This protein engineering exercise follows one nanobody against one target, the bacterial single-stranded DNA-binding protein, which coats exposed single strands while DNA is copied and repaired. We change the nanobody a residue or two at a time and ask what each swap does to the interface. Nobody has measured how tightly any of these proteins bind: the structures, the contacts and the verdicts on binding are all computed predictions.

The target sequence, which may be one domain of the full protein: MLNKVFLIGRLGADPEVRYTPDGLMVVNFNMATDEVRKDKNGEKIQRTEWHRIVTFGKLAEICANYLVKGKLVYIEGRIQSRSWKDDEGNKRSVTEIIATDMKMLDAKGQGKAPAETEPPVVPEIESLPEDDVPF

The starting nanobody: EVQLVESGGGLVQAGGFLRLSCELRGSISSLNIMAWFRQAPGKEREFVAGMGRYTLYAEFVKGRFTISRDNAKSTVYLQMSSLKPEDTAIYFCARLKPGYVLRRAEDYDYWGRGTQVTVSS

The two are predicted to dock like this:
């Protein structure tokens, strides 16, 4: 079986950095990929797809210290989906890319912010351990 | 009760050096995940550097500061070099709640009283 993802795109915001309770660094960021296509009238339109990237450990340390909003990166990893119920009992889900490799692609420190300024809001991968544990 | 005690602040000329220390005192535990924040007059407290098994530095540090620790002394250090006037602030050490976000000041459960660093031009 094969589960691989390859992306080149730009960060929508600075990475969020947290530690798990057992001391592992986890870093996440949203990454935009743009596609230009033509509509029915031949006019150019730009479509932006957002990807939630999650990194652990040493890769997370590297991403946390070197990546900022607008940075162009190559990401290699795998797709993982997770589900939960919100406060109202509704089922929610998120799809994430668990990164196994990252390469910075900007030349001379130049960066271009993604076309959209607000990535989708999603819950943190490890941000809800207290929410997952009944008292 | 956990107590954090900072020391090592002072007045220094631009380009100078300082080493801040933060000693964890109390009946319990290891340092866990520790960080330095700073607050200039009229500004919000901002993250400087944090350390557990891994380290994180704010971008404005640009390799000028180094966080380190001595677990035997329960002490965290901030070695500051190439100091600039804009580094003038009260520097606080703090301990992160397990499972929380390093850059988010409200995610820290213990804070020191701070030590003043003043960098003259």
């Amino acid at each position: 079986m094969l589960n691989k993802v390859f992306l080149i795109g730009r960060l929508g915001a600075d990475p969020e950095v947290r530690y798990t309770p057992d001391g592992l660094m986890v870093v996440n960021f949203n990454m935009a990929t743009d596609e230009v296509r033509k509509d029915k009238n031949g006019e150019k339109i730009q479509r932006t797809e957002w990807h939630r990237i999650v990194t652990f450990g040493k890769l997370a340390e590297i991403c946390a210290n070197y990546l900022v909003k607008g940075k162009l990166v190559y990401i290699e990893g795998r797709i993982q989906s997770r589900s939960w119920k919100d406060d109202e009992g509704n089922k929610r889900s998120v799809t994430e890319i668990i990164a196994t490799d990252m390469k910075m692609l900007d030349a001379k420190g130049q960066g271009k912010a993604p076309a959209e300024t607000e990535p989708p809001v999603v819950p943190e991968i490890e941000s809800l351990p207290e929410d997952d544990v009944p008292f | 009760e956990v107590q954090l005690v900072e020391s090592g602040g002072g007045l220094v000329q631009a380009g100078g050096f300082l080493r801040l220390s933060c000693e964890l005192r109390g009946s319990i535990s290891s340092l866990n995940i520790m960080a330095w924040f700073r607050q200039a007059p009229g500004k919000e407290r901002e993250f400087v550097a944090g350390m557990g098994r891994y380290t994180l530095y704010a971008e404005f540090v640009k390799g000028r500061f180094t966080i380190s620790r001595d677990n035997a002394k329960s002490t965290v250090y901030l070695q500051m070099s190439s100091l600039k006037p804009e580094d003038t602030a009260i520097y606080f050490c703090a301990r992160l709640k397990p499972g929380y976000v390093l850059r988010r000041a409200e995610d820290y459960d213990y804070w020191g009283r701070g030590t003043q660093v003043t960098v003259s031009s």

Both chains are numbered sequentially from their first residue, so the nanobody numbers do not follow an antibody numbering scheme.

In the model, the nanobody sits against the target's strand residues E16 to Y19 and reaches a helix containing K58, E61, A64 and N65. CDR1 contributes I33, which packs on the target's Y19. In CDR2, the binder's Y54 lies against the target's Y19, M25, G57, K58 and E61, while L56 packs on V17, A64 and N65. The backbones of T55 and Y57 hydrogen-bond to the helix. In CDR3, the backbones of G99, Y100 and L102 pair with the target's Y19 and V17, and the side chain of R104 forms a salt bridge with the target's E16. This design is our first baseline. Each variant is compared with the current baseline and replaces it only if it is predicted to be better.

We begin in CDR3 with G99Y, which puts a tyrosine where glycine has no side chain. Predicted affinity rises, and the variant becomes the baseline. The backbone pairing with the target's Y19 survives, the binder's backbone gains a hydrogen bond to R18, and the new ring packs on T20, P21 and L128. Nearby, the binder's R53 now forms a salt bridge with the target's D22 and pairs with G23 through its backbone, although Y54 loses its packing on Y19. A likely reason for the gain is that an aromatic side chain covers target surface that glycine leaves bare.

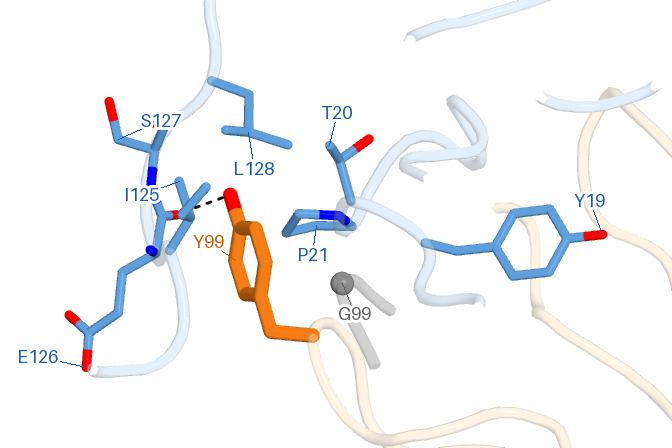
G99Y in close-up, with the old residue in gray, the new side chain in orange and the target's residues, including Y19, T20, P21 and L128, in blue. The close-ups each come from a single predicted structure, whose polar contacts are dashed; the text goes by what most predictions agree on, which may be fewer bonds.

Next comes T55I in CDR2, at a residue facing the target's helix. In silico it ties with the baseline, which stays in place. Threonine's side chain hydrogen-bonds to the target's E61, and isoleucine cannot do that. The backbone bonds from position 55 to E61 and N65 remain, which may be why so little changes.

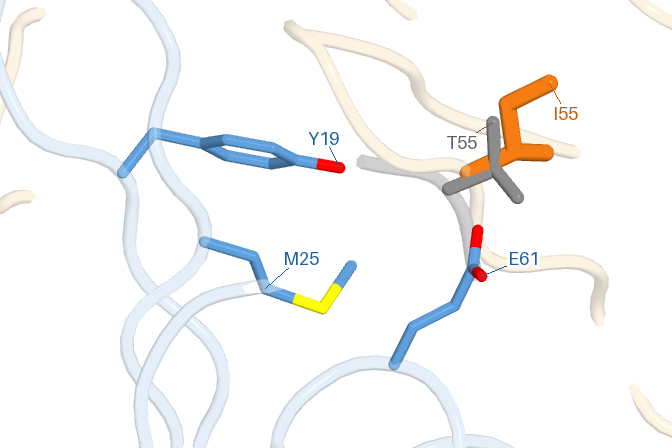
T55I in close-up, with the target's Y19, M25 and E61.

R53E, also in CDR2, reverses the charge of a side chain that lies beside the target's D22. The variant underperforms in silico, so the baseline is kept. The salt bridge with D22 disappears, as does the packing on G23 and L24, and only the backbone pairing with G23 is left. T55 also loses its bonds to E61, while Y99 picks up packing on V133. The simplest inference is repulsion: glutamate places a negative charge near an aspartate.

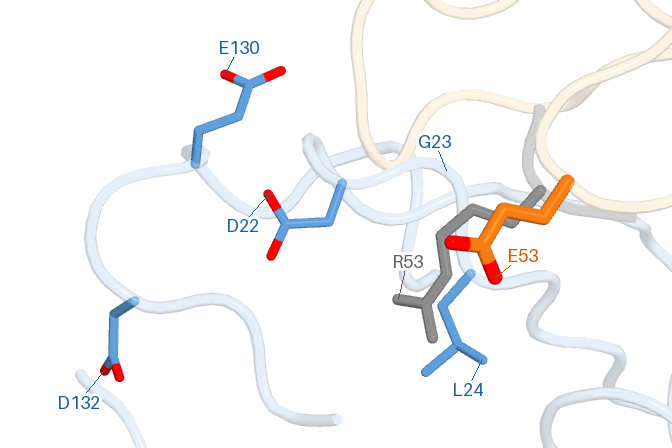
R53E in close-up, with target residues D22, G23, L24, E130 and D132.

P98A trims a proline in CDR3, just before Y99. A large predicted loss follows, and the baseline stands. In the baseline, the binder's P98 packs on the target's P21. The variant's binding pose is too uncertain for its contacts to be read, so they cannot explain the fall. One possibility is that alanine, being smaller and more flexible in its backbone, holds the loop less well.

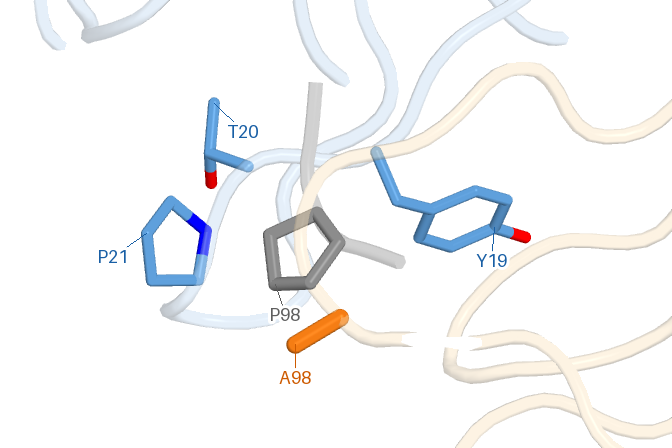
P98A in close-up, with target residues Y19, T20 and P21.

P98S puts a small polar residue at the same position. The modelled interface deteriorates badly, and the baseline is again unchanged. This time the contacts can be read: S98 has no lasting contact with the target, and R53 loses its salt bridge with D22 along with its pairing and packing at G23. L102 gains packing on R18, which evidently does not make up for this. Like alanine, serine lacks proline's ring, and that shared lack is the likeliest common cause.

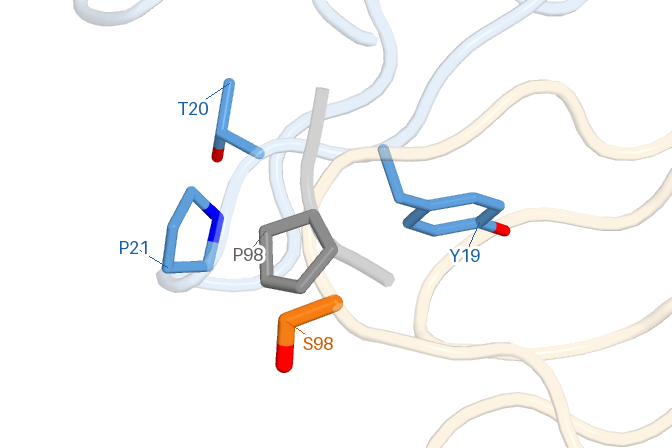
P98S in close-up, with target residues Y19, T20 and P21.

Now two CDR2 swaps are made together, Y57F + E59L. The first removes a hydroxyl group, and the second replaces an acid with a hydrophobic side chain. The pair outperforms the baseline in silico and takes its place. Residue 57 contacts the target through a backbone hydrogen bond to N65, and that bond is the same before and after. E59 has no steady contact, whereas L59 lightly touches the target's N65 and V68. The salt bridge between R53 and D22 is lost, yet the prediction still improves. A hydrophobic leucine near a valine is reasonable chemistry, but the swaps arrive together, so neither can be given the credit.

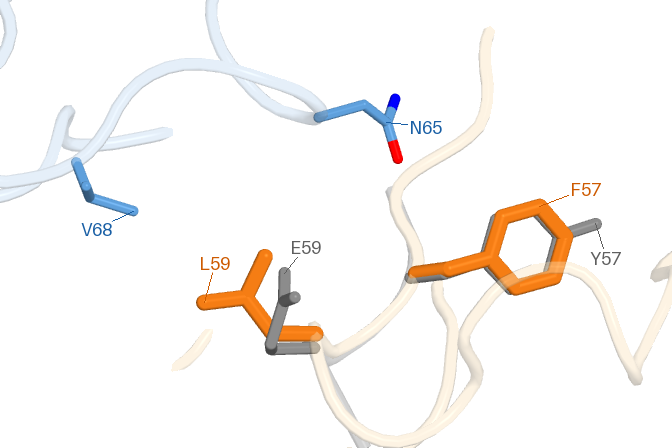
Y57F + E59L in close-up, with target residues N65 and V68.

Y100L exchanges an aromatic side chain in CDR3 for an aliphatic one. Predicted affinity holds level, and the swap is not carried forward. Tyrosine and leucine both make only light contact with the target's V17, R18 and Y19, so the model gives the aromatic ring no visible special role here.

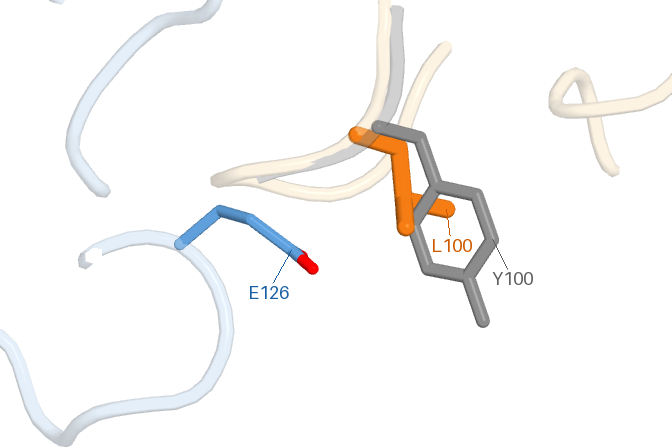
Y100L in close-up, with the target's E126.

L102V shortens a hydrophobic side chain in CDR3, at a position whose backbone pairs with the target's V17. This is a predicted gain, and the variant becomes the new baseline. The backbone pairing is kept, and so is the packing on V17 and Y19, with R18 now added. The salt bridge between the binder's R53 and the target's D22 also returns. It seems that the more compact valine fits this stretch of the target at least as snugly as leucine does.

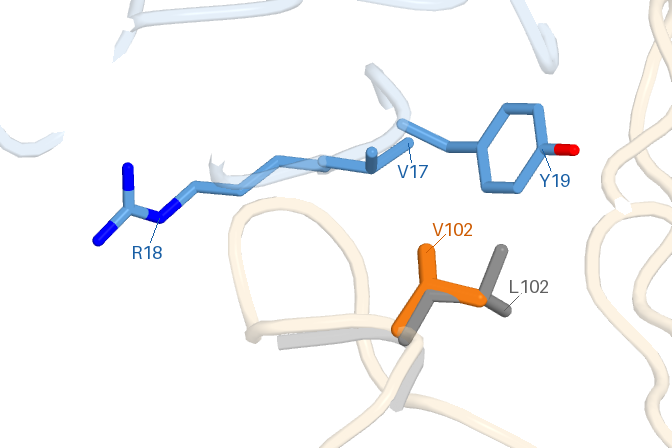
L102V in close-up, with target residues V17, R18 and Y19.

G52R + R53I changes two neighbors in CDR2, adding a large charged side chain at one and removing a charge at the other. The pair is expected to hurt binding severely, and the baseline remains. In the baseline, the backbone of G52 bonds to the target's Y19, while R53 holds D22 and G23. The variant has no dependable pose, so its own contacts cannot be compared. Losing the positive charge near D22 may contribute, as R53E also fares worse, but the two swaps cannot be separated.

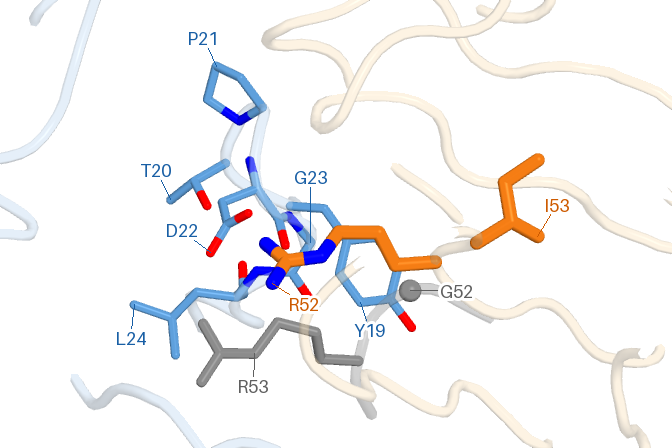
G52R + R53I, with the variant laid onto the earlier design's pose, near target residues Y19, T20, P21, D22, G23 and L24.

Y99F returns to CDR3 and removes only the hydroxyl group from the tyrosine. The variant and the baseline come out about even in silico, so the baseline holds. Phenylalanine keeps the backbone bonds to the target's R18 and Y19 and the packing on T20 and P21. L59 loses its packing on V68. The aromatic ring appears to matter more than the hydroxyl.

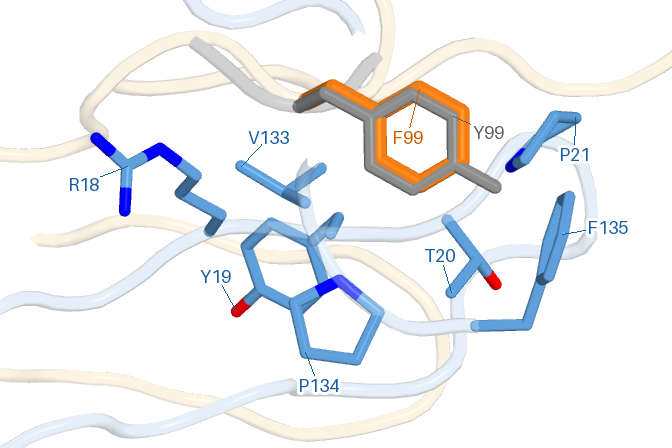
Y99F, with the old binder laid onto the new pose, near target residues including R18, Y19, T20 and P21.

G50D, at the start of CDR2, introduces an acidic side chain where there was none. Predicted affinity falls steeply, and the swap is dropped. G50 makes only slight contact with the target's Y19, and the variant gives no trustworthy pose to set beside it. The added bulk and negative charge are the likely trouble, though no contact confirms it.

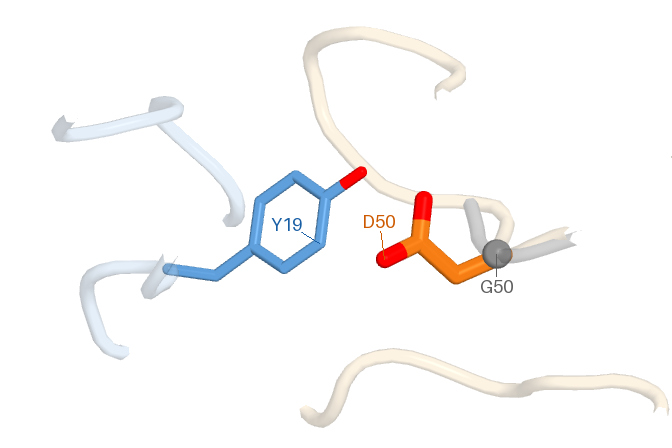
G50D, with the variant laid onto the earlier design's pose, near the target's Y19.

F57H + Y100R pairs a CDR2 swap with a CDR3 swap, making both positions more polar. No clear change is predicted, and the baseline carries on. H57 keeps the backbone bond to the target's N65. R100 gains a salt bridge with E126, while R53 loses its own with D22. The gain and the loss may offset each other, though the two swaps cannot be judged separately.

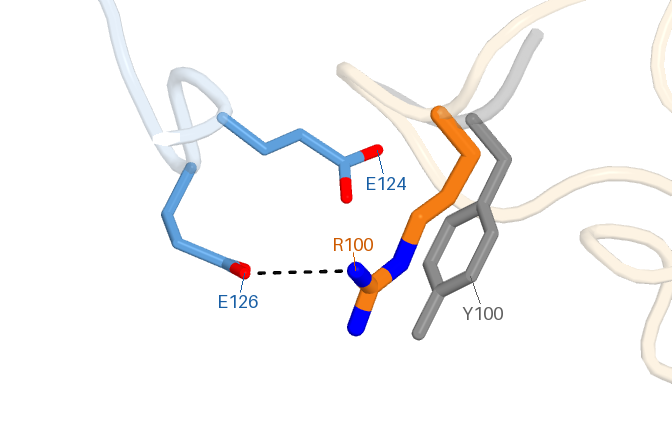
Y100R from the paired variant in close-up, with target residues E124 and E126.

I33R replaces a hydrophobic CDR1 residue with a long, charged one. The modelled interface neither improves nor deteriorates overall, so the baseline is retained. The contacts themselves increase: R33 still packs on the target's Y19, adds P21, and hydrogen-bonds through its side chain to the backbone of P21. The neighboring N32 also reaches D22 and G23. More contacts do not guarantee a better prediction, and the cost of stripping water from a charged side chain may cancel the benefit.

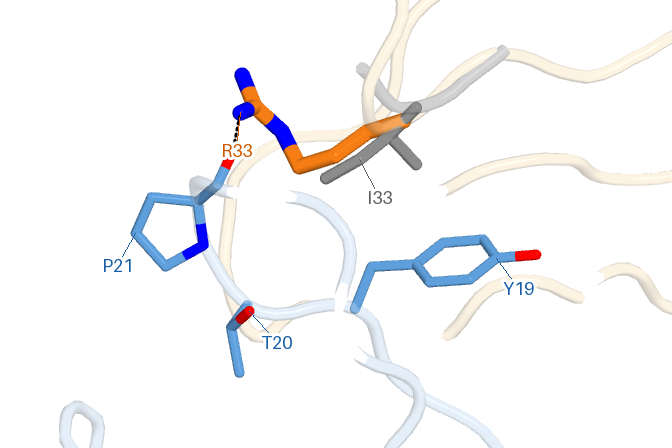
I33R in close-up, with target residues Y19, T20 and P21.

Y54F takes the hydroxyl group off the CDR2 tyrosine that reaches across to the helix. The prediction stays level, and so does the choice of baseline. Phenylalanine keeps the backbone bond to the target's Y19 and the packing on L24, M25, G57, K58 and E61. The broad aromatic surface probably does the work, with little need for the hydroxyl.

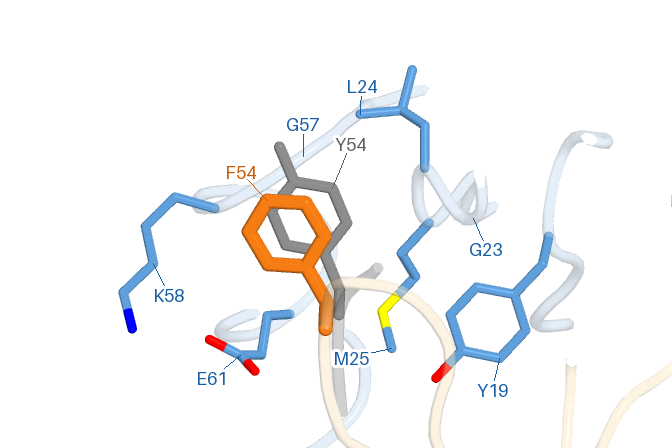
Y54F in close-up, with target residues Y19, G23, L24, M25, G57, K58 and E61.

N32T + Y99F combines a CDR1 swap with the CDR3 change already seen alone. It performs on a par with the baseline in silico and is not adopted. N32 gives up a side-chain hydrogen bond to the backbone of the target's P21, and T32 finds no lasting contact. F99 keeps its backbone bonds and its packing on P21, trading T20 for E126. R53 loses its contacts with D22 and G23, while Y54 gains packing on Y19 and V101 gains packing on R18. The new packing may compensate for the lost polar contacts.

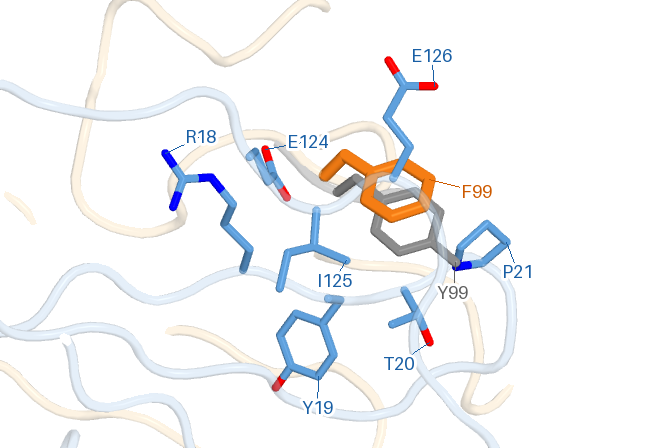
Y99F from the paired variant in close-up, with target residues including R18, Y19, T20, P21 and E126.

G52H + L59Y places larger aromatic side chains at two CDR2 positions. The predicted outcome is a draw, and the baseline keeps its place. H52 loses the backbone bond to the target's Y19 but packs on Y19 and G23. Y59 no longer packs on V68. R53 exchanges its salt bridge with D22 for a side-chain hydrogen bond to that residue's backbone, and its pairing with G23 is lost. New packing at position 52 may balance these losses, though the pairing of swaps leaves this open.

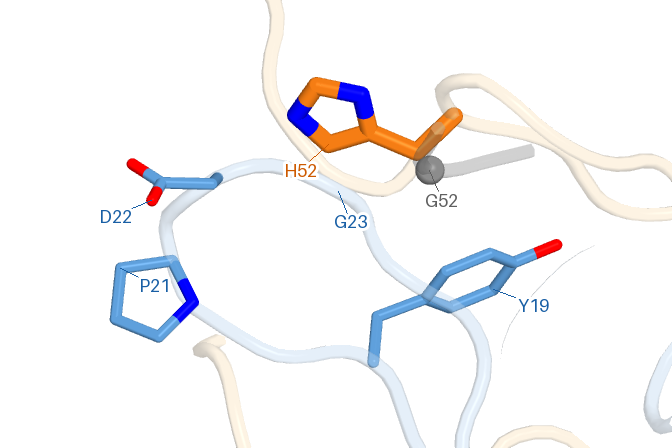
G52H from the paired variant in close-up, with target residues Y19, P21, D22 and G23.

T55L tests another hydrophobic side chain facing the helix. Little separates it from the baseline in silico, and the baseline stays. As with isoleucine, the side-chain bond to the target's E61 goes and the backbone bonds to E61 and N65 stay. L59 also loses its packing on V68. Position 55 seems to depend more on its backbone than on threonine's polarity.

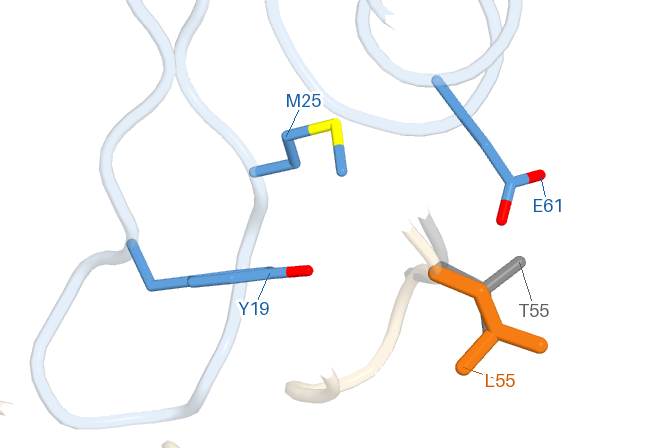
T55L in close-up, with target residues Y19, M25 and E61.

G52S + Y99V adds a small polar side chain in CDR2 and replaces the CDR3 aromatic with a smaller aliphatic residue. The variant is predicted to be far worse, and the baseline is left as it was. S52 gains packing on the target's Y19 and G23 and a side-chain bond to the backbone of G23. V99 still packs on T20 and P21 and pairs with Y19, but its backbone bond to R18 is gone. R53 loses its contacts with G23, and R104 loses its salt bridge with E16. Valine's lack of an aromatic ring may matter, but G52S comes with it, so the cause is not isolated.

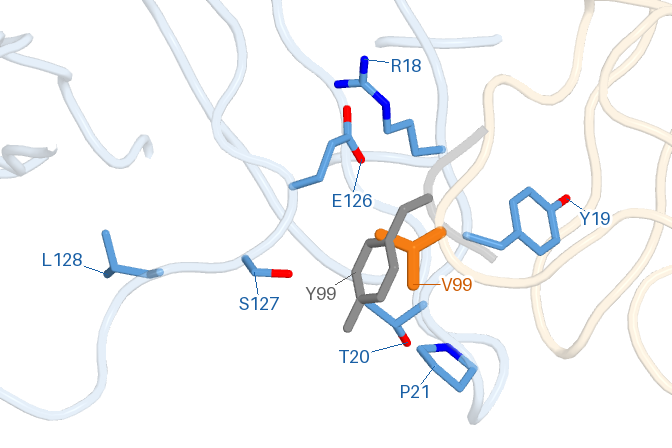
Y99V from the paired variant in close-up, with target residues including R18, Y19, T20 and P21.

With every variant now compared, the current baseline is the best design overall. It carries G99Y, Y57F, E59L and L102V, and it is predicted to bind far better than the starting nanobody.

The best design: EVQLVESGGGLVQAGGFLRLSCELRGSISSLNIMAWFRQAPGKEREFVAGMGRYTLFALFVKGRFTISRDNAKSTVYLQMSSLKPEDTAIYFCARLKPYYVVRRAEDYDYWGRGTQVTVSS

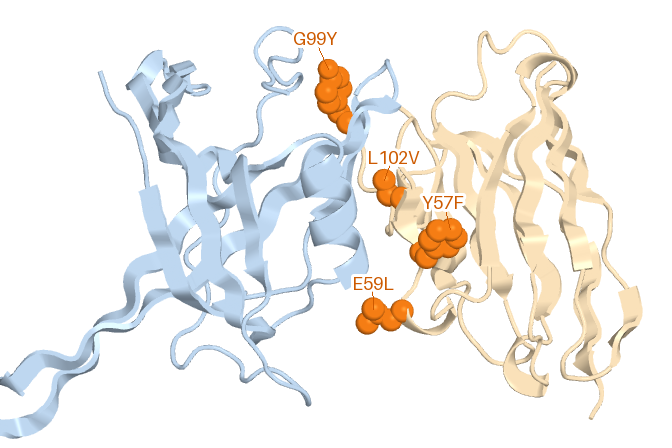
The whole complex of the best design, with the target in pale blue, the binder in pale orange, and the side chains that differ from the start shown as orange spheres.

What does this target want from a binder? The predictions favor a CDR3 that runs along the target's E16 to P21. Position 99 wants an aromatic side chain over T20 and P21, and tyrosine and phenylalanine serve about equally. Valine there appears only in a paired variant that fares far worse, so it is a doubtful choice. Position 98 wants proline, since both alanine and serine bring large predicted losses. Position 102 wants a compact hydrophobic residue, and valine is preferred to leucine. R104 is worth keeping for its salt bridge with the target's E16, though no swap tests it directly. Position 100 is tolerant.

In CDR2, position 54 wants a broad aromatic side chain against the target's L24, M25, G57, K58 and E61, with or without a hydroxyl. Position 55 accepts threonine, isoleucine or leucine as long as its backbone still bonds to E61 and N65. Arginine at 53 suits the acidic D22, and glutamate should be avoided. Even so, that salt bridge comes and goes without always changing the prediction, so it looks helpful rather than essential. Phenylalanine at 57 and leucine at 59 are favored as a pair, with their separate shares unknown. Position 50 should stay free of an acidic side chain. Position 52 is less clear: histidine is tolerated alongside L59Y, while arginine and serine appear only in pairs that do much worse.

In CDR1, position 33 accepts either isoleucine or arginine, and the side-chain bond from N32 seems dispensable, at least when Y99F accompanies its loss. The broader lesson is to cover the target's Y19 to P21 stretch with well-fitted hydrophobic and aromatic groups, keep the backbone pairing intact, and place positive rather than negative charge near D22. A longer list of contacts is not, by itself, a better predicted binder.